# Designing a minibinder against a Barstar domain-containing protein

The target is the Barstar (barnase inhibitor) domain-containing protein from Massilia violaceinigra.

Target sequence: MRNETLRIDLTYARSPLFVRQTVARAFGIPINQEFTWELLRDLICNLDASALPKEIVFSGWSNMEITIREEAERLSGFLQVLQKRHPDIKVSIIILD

Starting binder: SPEAIYAKLDELERLLGELQSYSGGDVSKLRRVLERFRRLARETERAKKAVEEGSSEAQAYSLLYLYAKNYVRRSEEKIAEREQ

Predicted complex (target, then binder):
Amino acid sequence: MRNETLRIDLTYARSPLFVRQTVARAFGIPINQEFTWELLRDLICNLDASALPKEIVFSGWSNMEITIREEAERLSGFLQVLQKRHPDIKVSIIILD
Amino acid sequence: SPEAIYAKLDELERLLGELQSYSGGDVSKLRRVLERFRRLARETERAKKAVEEGSSEAQAYSLLYLYAKNYVRRSEEKIAEREQ
């Protein structure tokens, strides 16, 4: 595990693909394809707990959500699955103006 | 500026569409797509250097750069396949 806290900045993530690639990169997955949420779920949620952070902090979420609400809902669903499989992971979403 | 980042993202996605819709035939079209990905990668790297390290802008440019570099590689592979 690289850090106890993983920070994911969505400030400029205004396309669905860019959101998914941002998440992939944050988890150390090489940017070598157009990731889907199904693939990210398989690659990330199935990791052993020792390979996952203890906390994930999102910034810029409201910027992303305003632009691509449906993708924001998909990201939320991904996080719900992650937390269900790894209940010790804390997810914080920083709401900025 | 946000506009500069969004413009690069739009160009990247337009080029991705061109690469994905390429069905064969004229390799020179694929080479032009490759050169545009290369230009985008260089411009993105330069833009990253012009913003504060660690900023949201720098992080976005960093990801855009990795994106562009991936498609440079994929375009080169596709050209090599067609010329074999």
């Amino acid at each position: 595990m690289r850090n106890e806290t993983l920070r994911i900045d969505l400030t400029y993530a205004r396309s669905p693909l860019f959101v998914r690639q941002t998440v992939a990169r944050a988890f150390g997955i090489p940017i070598n394809q157009e990731f889907t949420w199904e693939l990210l779920r398989d690659l990330i949620c199935n990791l052993d707990a020792s390979a996952l952070p203890k906390e994930i902090v999102f910034s810029g979420w409201s910027n992303m959500e305003i632009t691509i609400r449906e993708e924001a809902e998909r990201l939320s669903g991904f996080l719900q699955v992650l937390q269900k499989r790894h209940p010790d992971i804390k997810v914080s979403i920083i709401i900025l103006d | 500026s946000p506009e500069a980042i969004y413009a690069k993202l739009d160009e990247l996605e337009r080029l991705l569409g061109e690469l994905q819709s390429y069905s064969g035939g004229d390799v020179s079209k694929l080479r032009r797509v490759l050169e545009r990905f290369r230009r985008l990668a260089r411009e993105t790297e330069r833009a990253k250097k012009a913003v504060e390290e660690g900023s949201s802008e720098a992080q976005a440019y960093s990801l855009l750069y990795l994106y562009a570099k991936n498609y440079v590689r994929r375009s080169e592979e596709k050209i090599a396949e067609r010329e074999q």

All structures and outcomes here come from computational predictions, and none is measured.

## 1. L9->I + R46->A + Y67->F

Incorporating these substitutions is predicted to boost affinity, and the variant becomes the reference. In the binder's first helix, I9 keeps leucine's contact with target F18 and adds R14. In the third, F67 stays against target F18 and Q21 but trades L17 for I31, so shedding the hydroxyl may suit this largely nonpolar patch. Position 46, in the second helix, stays off the interface. No single change can take the credit.

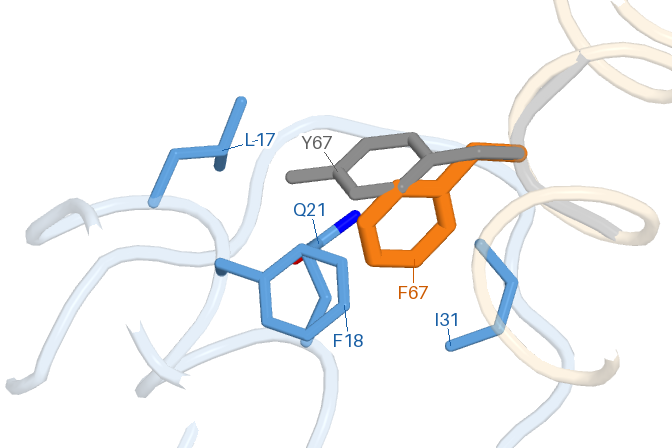
Y67->F beside target L17, F18, Q21 and I31, with the old side chain gray, the new one orange and target residues blue. Here and below, any dashes link polar atoms that lie close in one sampled model; the text goes by what most predictions agree on, which may be fewer bonds.

## 2. L63->S + N70->W

This variant is predicted to be affinity-lowering. Binder L63 nestles among target F18, Q21, T22, R25 and I31, whereas serine offers only a hydrogen bond to R25. W70 spreads from target N32 across I31 to E34, but binder R74 loses its salt bridge to E34. Either the lost packing or the lost charge pair could be responsible.

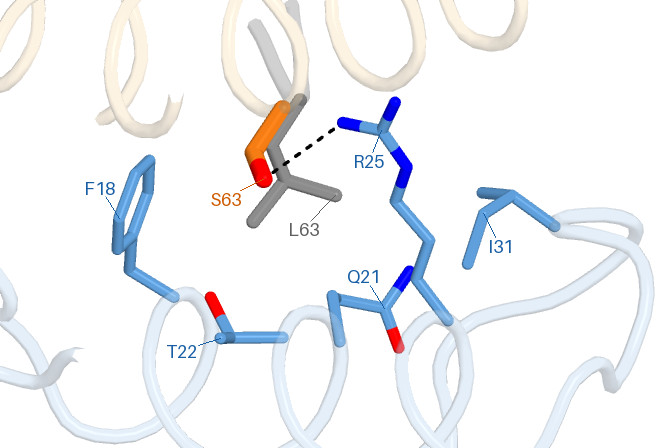
L63->S with target F18, Q21, T22, R25 and I31.

## 3. Y6->M + E57->D + S62->P

With these in place, the modelled binder falls far short of the reference and cannot be placed reliably. In the reference, Y6 lies against target Y12 and R14, E57 hydrogen-bonds to Y12, and S62 only grazes R25. Aspartate shortens the reach at 57, and proline may disrupt the third helix, but the effects cannot be separated.

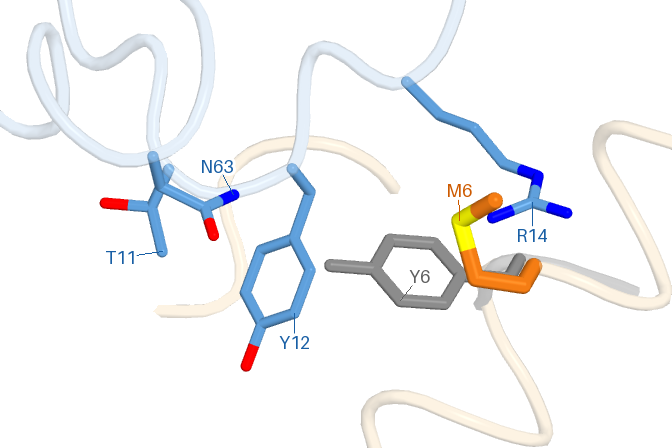
Y6->M overlaid on the reference pose, with target T11, Y12, R14 and N63.

## 4. S56->A + L66->A

This pair weakens predicted binding. A56 still touches target Y12 but lacks the hydroxyl that bonds to D9. Trimming binder L66 gives up its contact with target R25, leaving alanine against I31. Both losses plausibly contribute.

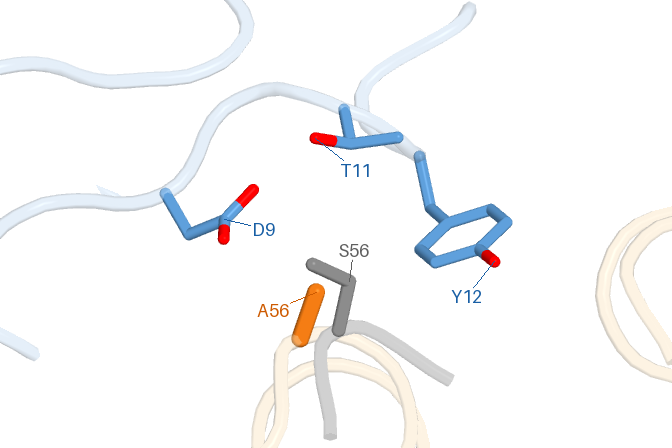
S56->A with target D9, T11 and Y12.

## 5. Y6->M + L16->Y + R74->V

Incorporating this set is expected to reduce affinity sharply, and no dependable binding mode emerges. It removes the binder ring beside target Y12 and R14 and alters both L16, which rests against target E34, and R74, which pairs with that carboxylate. Valine cannot form such a salt bridge, though any of the changes could matter.

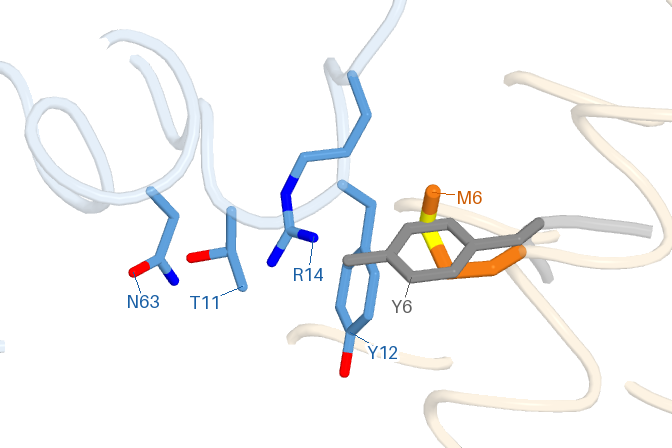
Y6->M with target T11, Y12, R14 and N63.

## 6. N70->A + K78->E

The prediction marks this variant as strongly affinity-lowering, with its position on the target uncertain. In the reference, N70 touches target N32, while K78, farther along the third helix, has no lasting partner. These modest contacts do not explain so large a drop.

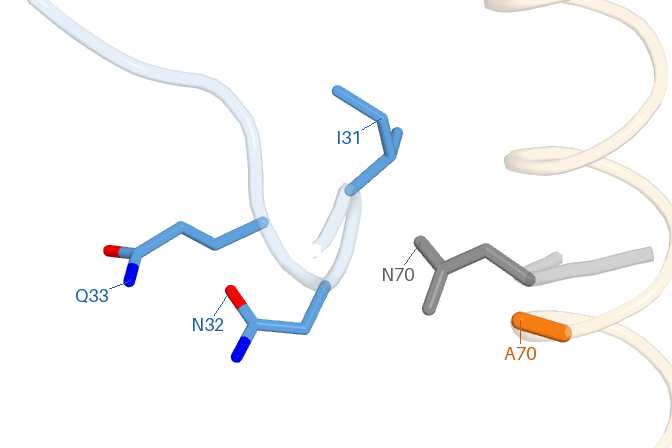
N70->A overlaid on the reference pose, with target I31, N32 and Q33.

## 7. R74->M

With R74->M in place, the binder is predicted to underperform the reference badly, with no trustworthy placement. Methionine is long and flexible like arginine but uncharged. As this is the only change, the salt bridge to target E34 looks important.

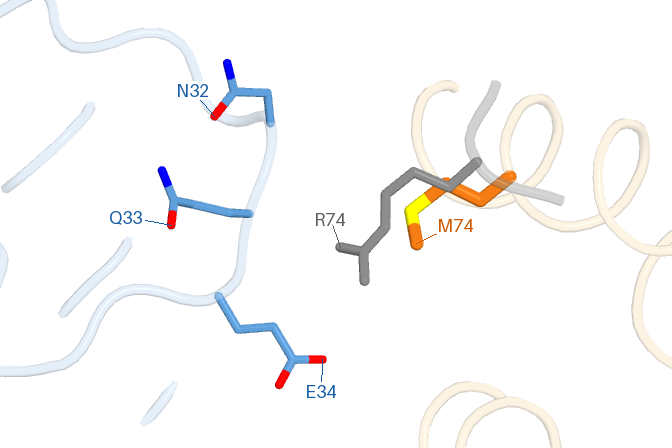
R74->M with target N32, Q33 and E34.

## 8. E13->Q

E13->Q in the binder greatly weakens computed binding. The first-helix glutamate hydrogen-bonds to target S15, while glutamine merely brushes S15 and L17. The side chains are similar in size, so the site probably prefers a charged hydrogen-bond acceptor to a neutral amide.

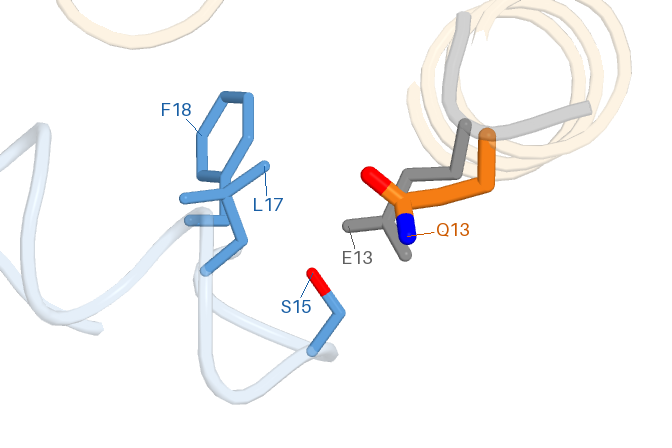
E13->Q with target S15, L17 and F18.

## 9. L16->S + R74->L

Incorporating these is predicted to cut affinity steeply, leaving the docking unresolved. Both original binder residues contact target E34. Serine offers less packing surface and leucine no charge. Given variant 7, losing the arginine may be enough, so the effect of S16 is unclear.

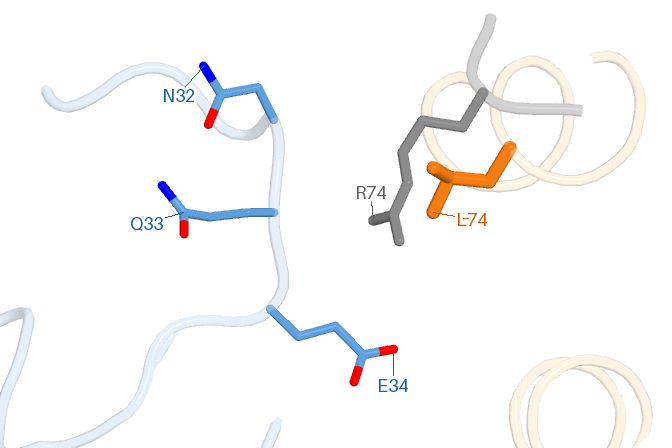
R74->L with target N32, Q33 and E34.

## 10. L63->Y

L63->Y is predicted to be affinity-enhancing and is carried into the reference. Leucine touches target F18, Q21, T22, R25 and I31, while tyrosine concentrates on T22 and R25. A flat ring may fit well along the arginine side chain, so breadth of contact need not mean a better fit. Elsewhere, binder Q20 gains a hydrogen bond to target E34, and N70 leaves target N32.

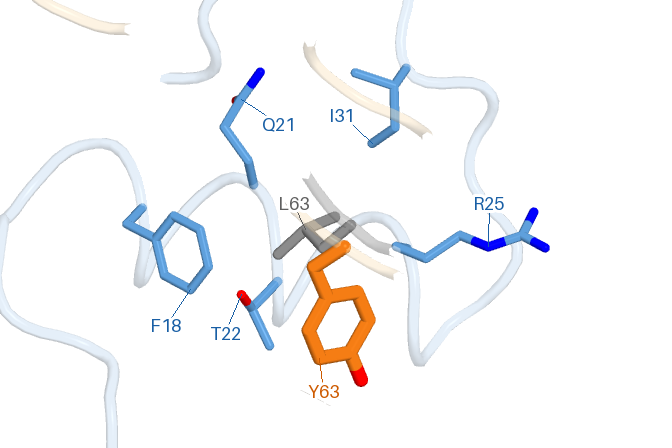
L63->Y with target F18, Q21, T22, R25 and I31.

## 11. Q59->S + N70->A

With this pair in place, the modelled binder outbinds the reference and replaces it. Q59 has no stable contact by now, and serine just skims target D9. A70 touches target I31, as asparagine does in the preceding design. Binder S56 gains a hydrogen bond to target T11, and Y71 gains one to Q21 while giving up its packing against E34. Smaller side chains may let the third helix settle differently.

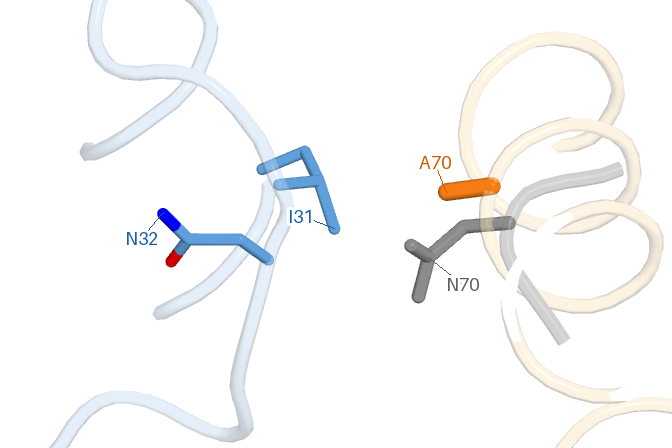
N70->A with target I31 and N32.

## 12. S75->T

S75->T leaves predicted binding about as it is, and the reference keeps serine. Neither side chain engages the target consistently from this third-helix site. Binder Y71 loses a hydrogen bond to target E34 at little apparent cost.

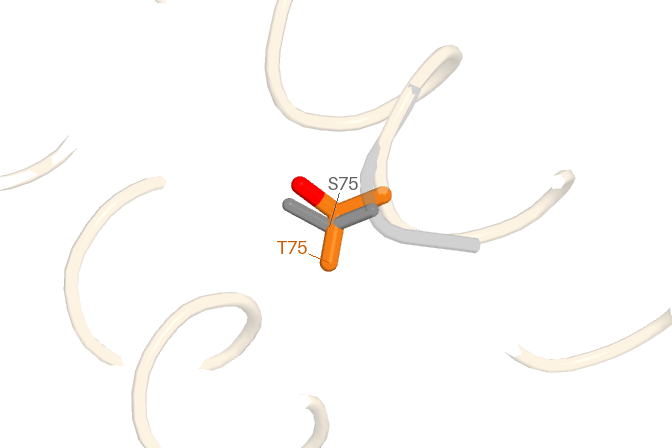
S75->T, with no target residue close enough to draw.

## 13. P2->A + L12->Y + E45->R

Incorporating these substitutions is expected to reduce affinity. A2 retains proline's contact with target Y12, and position 45 stays away from the target. The binder's new tyrosine reaches target Q21 and hydrogen-bonds to it, which leucine does not. However, binder Y71 loses its own bond to Q21, and L16 and R74 lose hold of E34. The new contact may displace more useful ones.

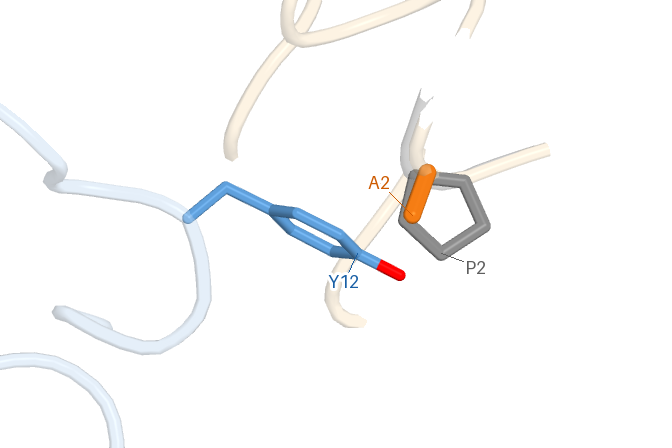
P2->A with target Y12.

## 14. Y6->L + S59->T + R74->D

This variant is computed to be severely affinity-lowering. L6 keeps target R14 but loses Y12, and T59, like serine, only skims D9. D74 has no stable partner and replaces the positive charge facing target E34 with a negative one. The first helix's contacts also rearrange, and binder D10 loses its salt bridge to target R14. The charge reversal is a likely contributor.

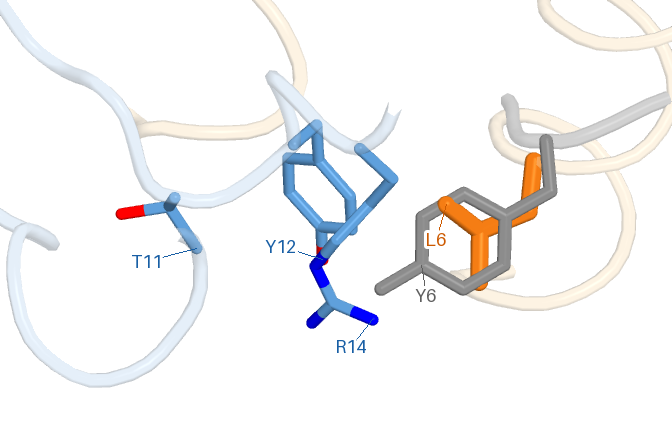
Y6->L with target T11, Y12 and R14.

## 15. R74->Q

With R74->Q in place, the binder trails the reference by a wide predicted margin. Glutamine replaces the E34 salt bridge with hydrogen bonds to target Q33 and the backbone of I31. The binder shifts, and its L16, Q20 and Y71 also lose interactions with E34. Neutral hydrogen bonding seems a poor substitute for the charge pair.

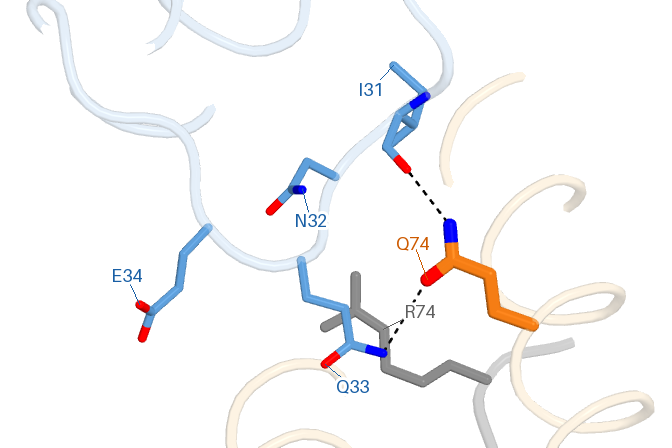
R74->Q with target I31, N32, Q33 and E34.

## 16. K78->E

K78->E in the binder drastically weakens predicted binding and leaves its placement in doubt. Lysine has no persistent target contact, so direct interactions do not explain this. One helical turn from R74, a glutamate might compete for that arginine or repel target E34. This substitution may also account for variant 6.

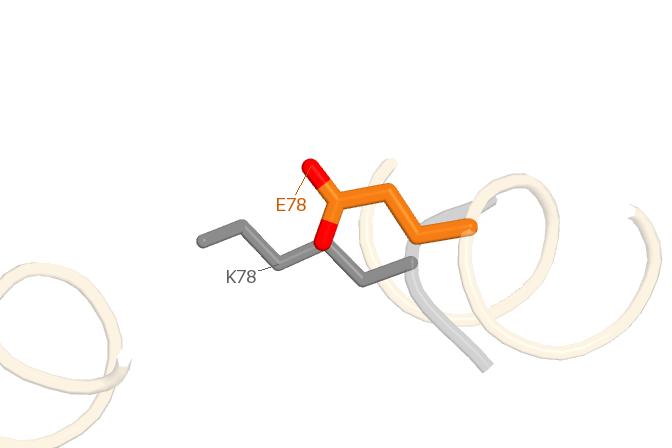
K78->E overlaid on the reference pose, with no target residue close enough to draw.

## 17. S56->E + F67->H + Y71->N

Incorporating this set is predicted to reduce affinity heavily, and no convincing complex forms. In the reference, S56 hydrogen-bonds to target D9 and T11, F67 lies against F18, Q21, T22 and I31, and Y71 bonds to Q21 and E34. Glutamate could repel D9, histidine is more polar than phenylalanine, and asparagine lacks tyrosine's reach. Their separate costs are unknown.

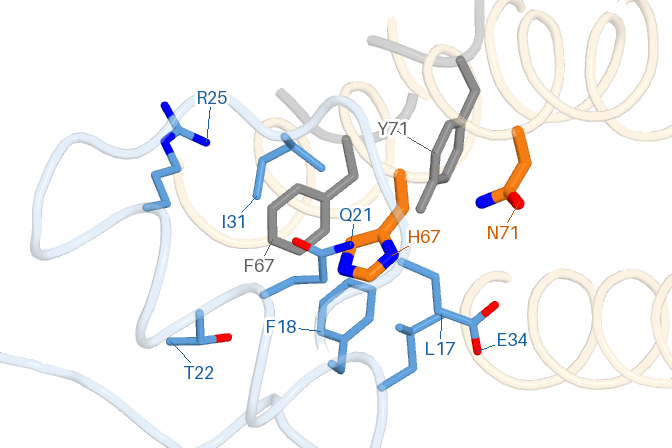
F67->H + Y71->N with target L17, F18, Q21, T22, R25, I31 and E34.

## What the predictions favor

The best design is variant 11, carrying L9->I + R46->A + Q59->S + L63->Y + Y67->F + N70->A. Its interface is modelled with confidence, and it is predicted to bind far better than the starting binder.

Final binder: SPEAIYAKIDELERLLGELQSYSGGDVSKLRRVLERFRRLARETEAAKKAVEEGSSEASAYSYLYLFAKAYVRRSEEKIAEREQ

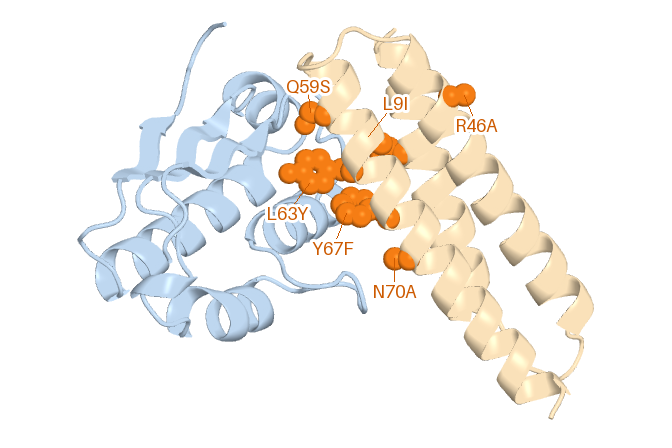
The final complex, with the target pale blue, the binder pale orange and side chains that differ from the start as orange spheres.

Single substitutions give the clearest guidance. The predictions favor binder R74 paired with target E34, a carboxylate at binder 13 facing target S15, and tyrosine at binder 63 against target T22 and R25. They also favor lysine over glutamate at binder 78, although it makes no steady contact.

The remaining evidence comes from combined changes and modelled contacts. Target F18 is covered by nonpolar binder residues I9, L64 and F67, and target Y12 by P2, I5, Y6, E57 and A60. Binder D10 pairs with target R14, S56 offers a small hydroxyl to D9 and T11, L66 rests against R25, and Y71 reaches Q21 and E34. Small residues are accommodated at binder 59 and 70.

The predictions argue most clearly against removing the charge at binder 13 or 74, or reversing it at 78. More tentatively, they disfavor shrinking 63 or 66, replacing Y6, and adding bulk at 12 or 70, where new contacts coincide with loss of the salt bridge to target E34.